# Designing a minibinder against a Kitasatospora immunity protein

The target is an Immunity protein 35 domain-containing protein from Kitasatospora.

Target sequence: MLSRSEAHDRAKEFLDQHYVNDPMTIVLQPELTAEHDWAWAVRFDSQEHLDTGDIFKAPFNRLLIVPKDGSPVHLAPTGFTMDQTAHYLGTGEHPGQQTEG

Starting minibinder: SRVEELLAQVERALRAMGTLSPGLIEQIVEILRRALRAAEENPRVLQRERRQAVAAIRRRLRGESPATTAQAMQIVEHLFNKVAEDVIQANQ

The two are predicted to dock like this:
Amino acid sequence: MLSRSEAHDRAKEFLDQHYVNDPMTIVLQPELTAEHDWAWAVRFDSQEHLDTGDIFKAPFNRLLIVPKDGSPVHLAPTGFTMDQTAHYLGTGEHPGQQTEG
Amino acid sequence: SRVEELLAQVERALRAMGTLSPGLIEQIVEILRRALRAAEENPRVLQRERRQAVAAIRRRLRGESPATTAQAMQIVEHLFNKVAEDVIQANQ
Repeated sequence: MLSRSEAHDRAKEFLDQHYVNDPMTIVLQPELTAEHDWAWAVRFDSQEHLDTGDIFKAPFNRLLIVPKDGSPVHLAPTGFTMDQTAHYLGTGEHPGQQTEG
Repeated sequence: SRVEELLAQVERALRAMGTLSPGLIEQIVEILRRALRAAEENPRVLQRERRQAVAAIRRRLRGESPATTAQAMQIVEHLFNKVAEDVIQANQ
């Protein structure tokens, strides 16, 4: 199972590739990493957003899911509610479309 | 306030598009203000308020080109994603 440090290495590798052609300077926020039973929730942002506060300089998604079993790193799905995100991080079950928020 | 800071950034982005009338921009910003104020009071309603605001804004954009609509909606969705991530981080 991946350690916190290994999860950050995997996150950096994913983000370097994902943003390879993007002018944004992607930075991890390792102090915000949260451990769940099956995954690490790794936060990241752009240096440009952190420096200026301009949300349009931020990445569209800033939460990365790093499965402890080595399954593919992926961005947290957009549109999840707070409860849906908590459920996904707690169980690994994708909630699908929800009719209440 | 945080809501007004975010709305100021959105308004500037909408104006920078160059294709929306000032009156339409004002309508969009007001729809967003109501949604963000409701979510500020109760973060659990954020995604419902988002869906309602997106639908209302799309109705206001019916007379605009598909390119203008897509651009405006990208700005709106970016705002809501930022707010949603802030809510999630605050409750982590």

All structures and outcomes here come from computational prediction rather than measurement, and real binding may differ.

## Helices 3 and 4

The first step was R44S, in the binder's third helix. The starting design had no reliable placement on the target, so Arg44 had no assignable partners. Predicted affinity worsened. The serine variant could not be placed either, leaving no contacts to explain the drop, and the starting design stayed.

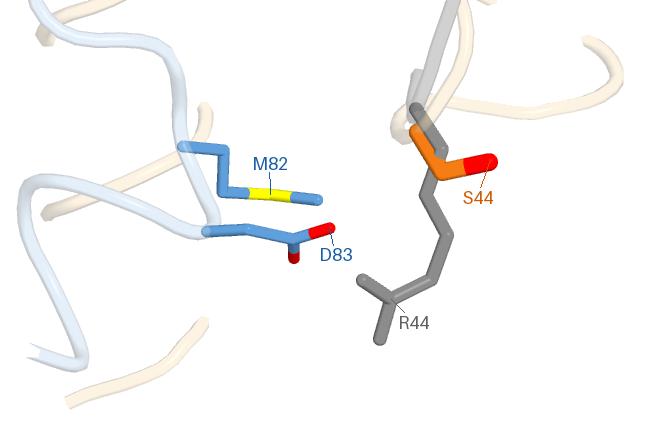
R44S near the target's Met82 and Asp83, with the old side chain in gray, the new one in orange and target residues in blue. Dashes in these pictures mark polar contacts in a single prediction; only those that persist from model to model count as bonds in the text.

Next came K82Y, replacing a helix 4 lysine that also lacked defined partners. This variant showed a large gain in predicted affinity and became the best design so far. The binder now settled into a definite position. Its Tyr82 lay against the target's His49, Ile55, Ala58 and Arg62, hydrogen-bonding to His49 and making a backbone hydrogen bond with Arg62. A broad ring probably suited this partly greasy patch better than a flexible, positive lysine beside an arginine.

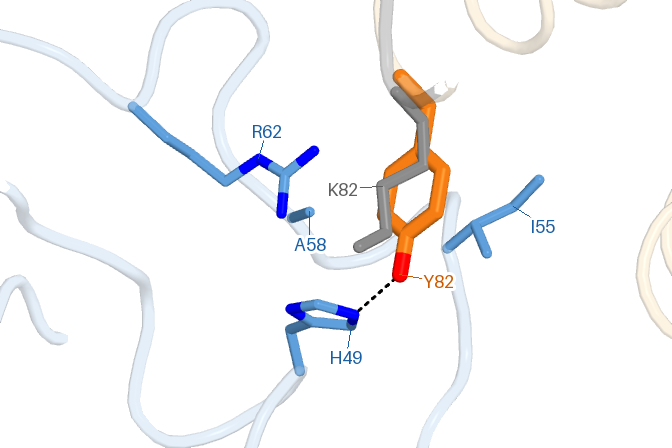
K82Y with the target's His49, Ile55, Ala58 and Arg62.

The third step combined H78D, N81A and I88Y in helix 4. His78 had hydrogen-bonded to the backbone of the target's Ile55 and rested on its Phe56, while Asn81 touched the target's Phe60 and Ile88 its Thr85. The modelled effect on binding was strongly detrimental, and the trio was dropped. The binder no longer docked convincingly. Stripping contacts from both phenylalanines was a plausible cause, though no single mutation could be blamed.

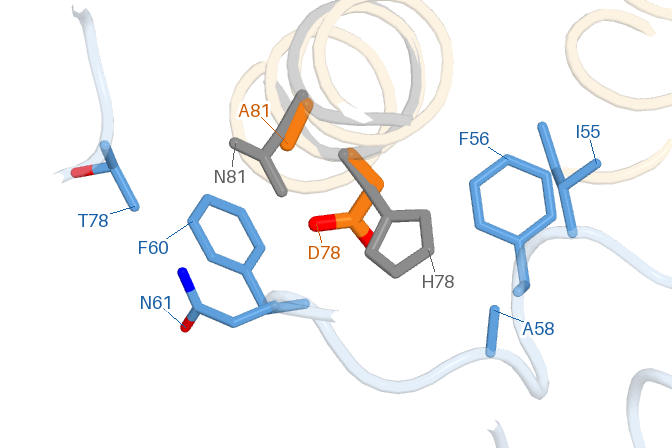
H78D and N81A laid onto the earlier design's pose, with the target's Ile55, Phe56, Ala58 and Phe60.

R44H, L79A and E85M followed. Arg44 had touched the target's Met82 and formed a salt bridge with its Asp83, Leu79 had grazed its Ile55, and Glu85 had paired with its Arg43. Against the best design so far, the predicted outcome was a wash, so none was kept. His44 still touched Met82 and hydrogen-bonded to Asp83, and Ala79 still grazed Ile55. Met85 leaned on the target's Arg62 and made a backbone hydrogen bond with Arg43. These replacement contacts may have offset the lost salt bridges.

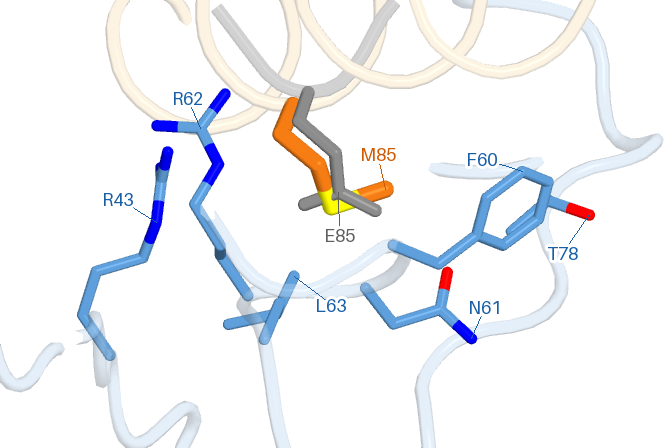
E85M with the target's Arg43, Asn61 and Arg62.

Then came Y82W, changing the tyrosine that sat against the target's His49, Ile55, Ala58 and Arg62. Binding was predicted to improve, making this the best design so far. Trp82 kept all four neighbors but gave up the hydrogen bond to His49. Elsewhere, the binder's Gln9 reached the target's Phe56 and its Gln47 and Asn81 reached the target's Thr78, while Glu85 lost its salt bridge to Arg43. The larger ring may have helped by shifting how the binder sat.

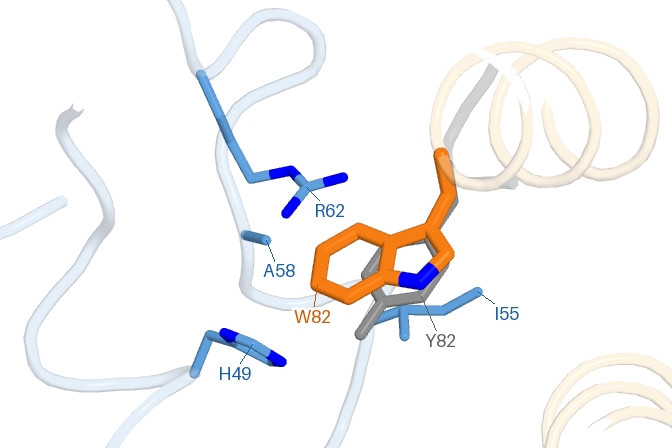
Y82W with the target's His49, Ile55, Ala58 and Arg62.

## Around the target's Phe60 and Arg62

The next step introduced R48Q, E85N and Q89E. Arg48 had touched the target's Glu100, and Gln89 had hydrogen-bonded to its Arg43. Glu85 had lain against the target's Asn61, Arg62 and Thr78, holding Arg62 through a salt bridge and a hydrogen bond to its backbone. Predicted affinity fell sharply, and the set was discarded. Gln48 only brushed the target's Gly101, Glu89 gained a salt bridge to Arg43, and Asn85 hydrogen-bonded to the backbone of Phe60 and Arg62. The shorter, neutral asparagine may have held this loop less well, but the mutations were not separated.

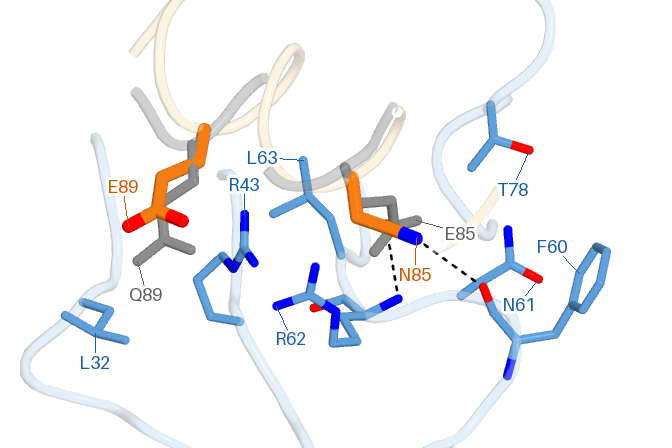
E85N and Q89E with the target's Arg43, Phe60, Asn61 and Arg62.

N81M replaced an asparagine that touched the target's Phe60 and Thr78, hydrogen-bonding to the backbone of the first and to the second. The variant showed a loss in computed affinity and was set aside. Met81 touched both residues and Asn61, but could not replace the hydrogen bonds, and the binder's Gln47 also lost its bond to Thr78. In this setting, extra packing apparently did not cover the cost.

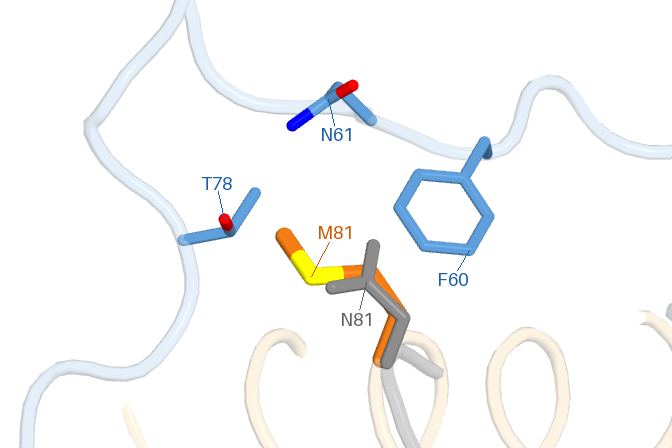
N81M with the target's Phe60, Asn61 and Thr78.

E85W removed the glutamate and its salt bridge to the target's Arg62. The predicted effect was severely detrimental, so Glu85 stayed. Trp85 spread over the target's Asn61, Arg62, Leu63 and Ala76 and hydrogen-bonded to the Phe60 backbone. However, the binder's Gln47 and Trp82 each lost a hydrogen bond, suggesting that the bulky ring fitted poorly among its current neighbors.

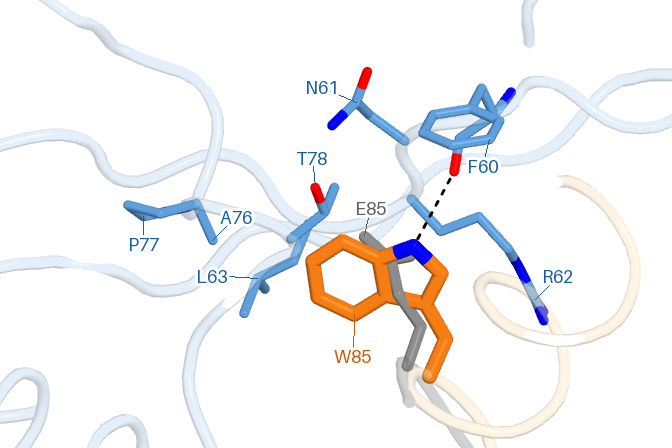
E85W with the target's Phe60, Asn61, Arg62, Leu63 and Ala76.

I75W, E77M and D86E came together. Ile75 had rested on the target's Phe56, Glu77 had skimmed its Phe60, and Asp86 had formed a salt bridge with its Arg62. The modelled outcome was a loss against the best design so far, which remained in place. Trp75 still met Phe56 and Met77 made only glancing contacts, while Glu86 lost the salt bridge despite keeping the charge. The binder's Gln47 also lost hydrogen bonds to the backbone of the target's Thr78 and Phe80. The larger side chains seemed to disturb more than they added.

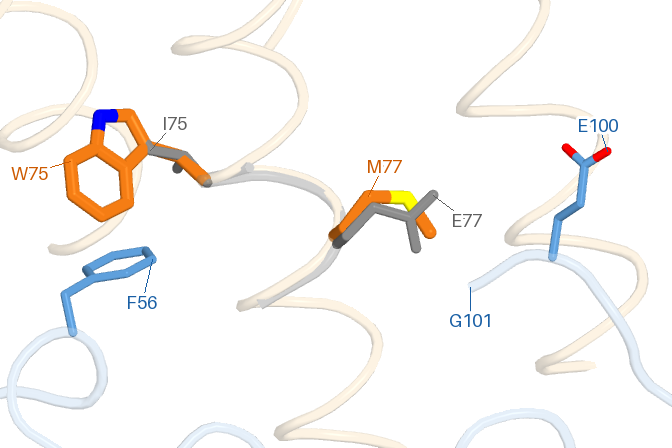
I75W and E77M with the target's Phe56, Glu100 and Gly101.

The following step combined V3I, N81M and E85W. Val3, in helix 1, had no lasting target contact, while Asn81 and Glu85 held the target's Phe60, Thr78 and Arg62 through polar bonds. Here predicted binding improved, and all three were carried forward. Ile3 stayed out of contact, and Met81 lay on Phe60 and Thr78. Trp85 covered the target's Asn61, Arg62, Leu63 and Ala76, with backbone hydrogen bonds involving its Arg43 and Phe60. The binder's Arg50 also gained a hydrogen bond to the Thr78 backbone.

N81M and E85W had each hurt alone. Positions 81 and 85 sit about one helical turn apart, so a flexible methionine may have accommodated the tryptophan better than asparagine did. A contribution from V3I could not be excluded.

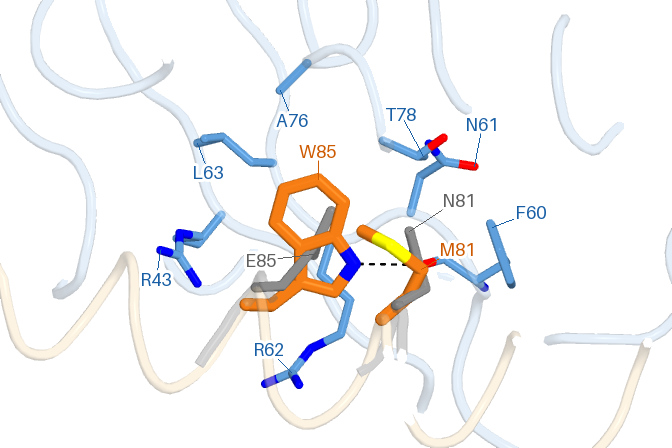
E85W and N81M with the target's Phe60, Arg62, Leu63, Ala76 and Thr78.

## Helix 3 and the rings of helix 4

P43K changed a helix 3 proline that only brushed the target's Met82. Predicted affinity worsened greatly, and the proline was retained. Lys43 made the same faint contact, but the binder's Arg44 stopped packing against the target's Asp83 and Gln47 let go of its Phe80. Proline restricts the backbone, so it probably mattered by positioning its neighbors.

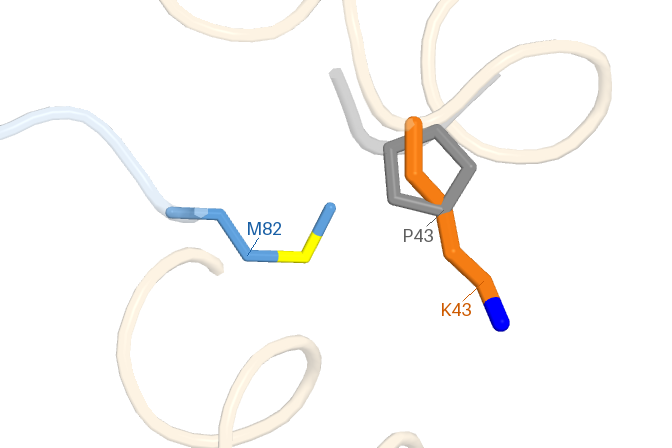
P43K with the target's Met82.

Next were M81N, W82H and W85E. Met81 had touched the target's Phe60 and Thr78, Trp82 the patch around its Ile55, and Trp85 its Asn61, Arg62, Leu63 and Ala76. The variant showed essentially no change in predicted affinity and was not adopted. Asn81 regained its hydrogen bond to the Phe60 backbone, and Glu85 its salt bridge to Arg62. His82 touched Ile55 and hydrogen-bonded to Arg62, but missed the target's His49 and Ala58. Polar bonds apparently made up for lost packing, again hinting that positions 81 and 85 worked as a pair.

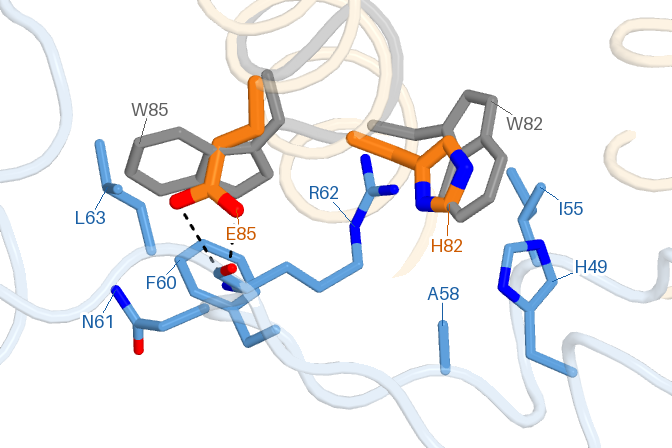
W85E and W82H with the target's His49, Ile55, Asn61 and Arg62.

W85D swapped out the tryptophan spanning the target's Asn61, Arg62, Leu63 and Ala76. The expected effect on binding was highly detrimental, and Trp85 stayed. Asp85 formed salt bridges with the target's Arg43 and Arg62 but packed only against Arg62. The binder's Gln47 and Arg50 also lost their holds on the target's Phe80 and Thr78, respectively. Aspartate was probably too short to fill the site, however well its charge matched.

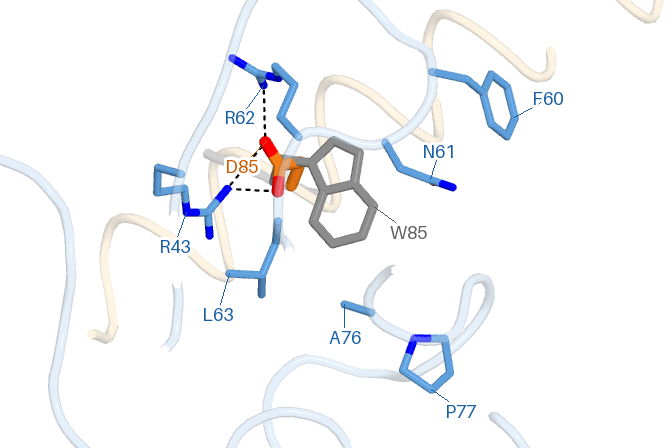
W85D with the target's Arg43, Arg62, Leu63 and Ala76.

H78F replaced a histidine that touched the target's Phe56 and Phe60 and hydrogen-bonded to the backbone of its Ile55 and Ala58. Compared with the best design so far, the prediction was a loss, so His78 remained. Phe78 packed against the target's Ile55, Phe56, Pro59 and Phe60, but its ring could not form those hydrogen bonds. Helix 3 also lost contacts with the target's Thr78 and Phe80. The position seemed to need histidine's ring nitrogens as well as its flat shape.

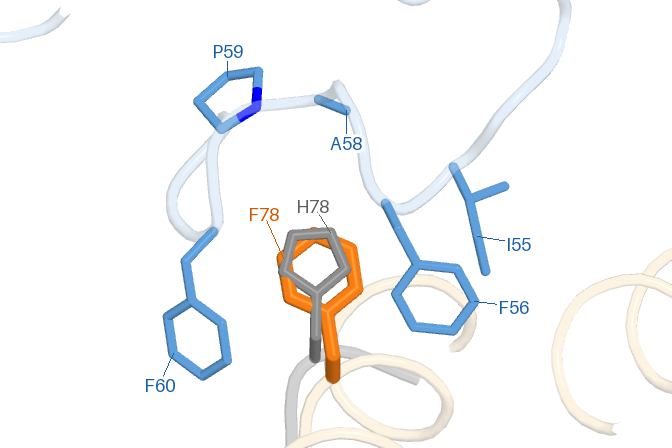
H78F with the target's Ile55, Phe56, Ala58, Pro59 and Phe60.

W82Y revisited the ring lying against the target's His49, Ile55, Ala58 and Arg62. Modelled binding improved, giving a new best design so far. Tyr82 kept those neighbors and restored both the hydrogen bond to His49 and the backbone bond with Arg62, while the binder's Gln89 reached the target's Leu32. This reversed the earlier preference for tryptophan, so the better ring probably depended on its surroundings, which now included Met81 and Trp85.

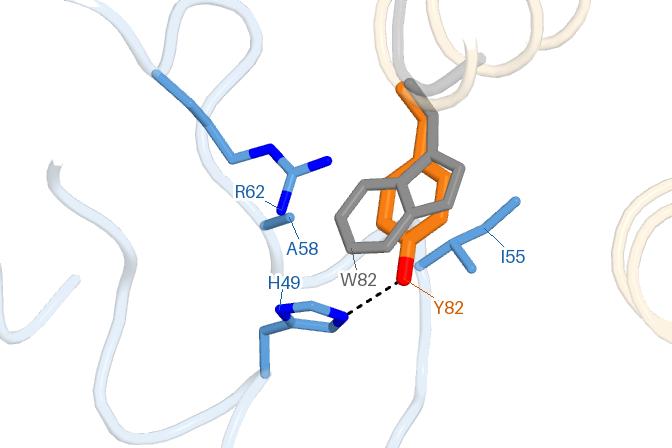
W82Y with the target's His49, Ile55, Ala58 and Arg62.

## Position 85 and the target's Leu63 and Ala76

W85N removed the ring covering the target's Asn61, Arg62, Leu63 and Ala76. Predicted affinity dropped steeply, and the mutation was rejected. Asn85 made backbone hydrogen bonds with the target's Arg43, Phe60 and Arg62, yet packed only on Arg62. Hydrogen bonding alone seemed a poor substitute for the lost coverage.

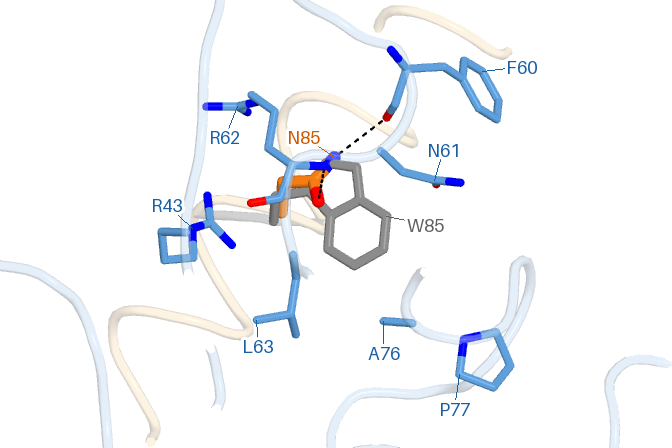
W85N with the target's Arg43, Phe60, Arg62, Leu63 and Ala76.

W85D was then tried alongside Tyr82, removing the same tryptophan contacts. This variant showed a large loss in computed affinity and was not kept. Asp85 again paired with the target's Arg43 and Arg62, while Leu63 and Ala76 lost their partner and helix 3 lost contacts with the target's Thr78 and Phe80. Changing the ring at 82 had not rescued a short side chain at 85.

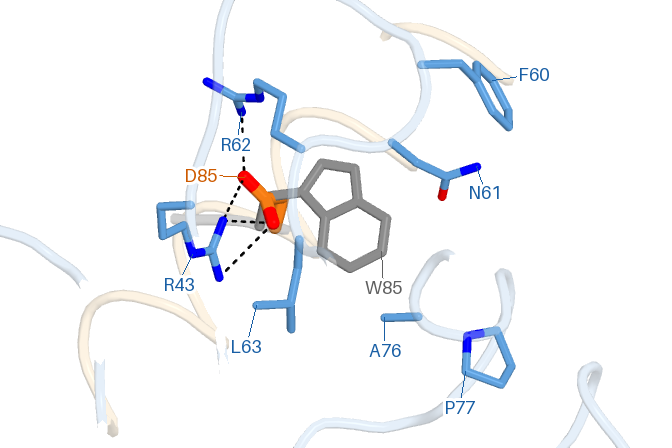
W85D with the target's Arg43, Asn61, Arg62, Leu63 and Ala76.

## What the target wants from a binder

The best design overall carried V3I, N81M, K82Y and E85W. It had a confidently modelled interface and was predicted to bind far better than the start.

Final sequence: SRIEELLAQVERALRAMGTLSPGLIEQIVEILRRALRAAEENPRVLQRERRQAVAAIRRRLRGESPATTAQAMQIVEHLFMYVAWDVIQANQ

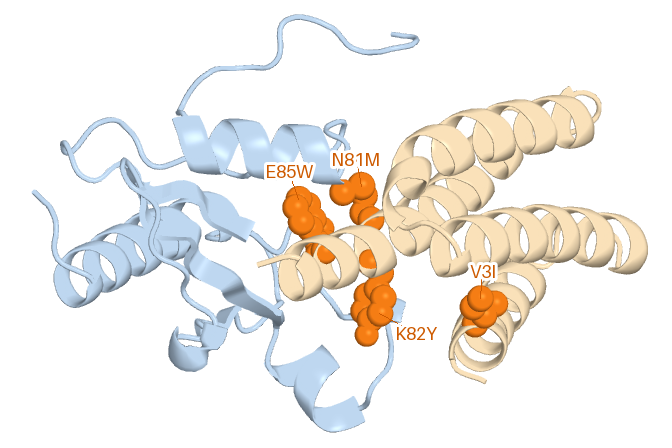
The final complex, with the target in pale blue, the binder in pale orange and side chains that differ from the start as orange spheres.

The predictions favored an interface built on the binder's helix 4. Position 82 needed an aromatic ring against the target's His49, Ile55, Ala58 and Arg62, with tyrosine preferred in the final setting. Position 78 favored histidine, which could both pack on the target's Phe56 and Phe60 and hydrogen-bond to the nearby backbone. Positions 81 and 85 were best chosen together: methionine with tryptophan in the best design, or asparagine with glutamate as a polar alternative.

Around that core, the models supported keeping the binder's Pro43, along with Gln47 and Arg50 on the target's Thr78 to Phe80 loop and Asp86 beside its Arg62, though only the proline was tested alone. They disfavored lysine at 43 or 82, phenylalanine at 78, short polar side chains at 85, and changing just one member of the 81 and 85 pair to a partner from the other combination.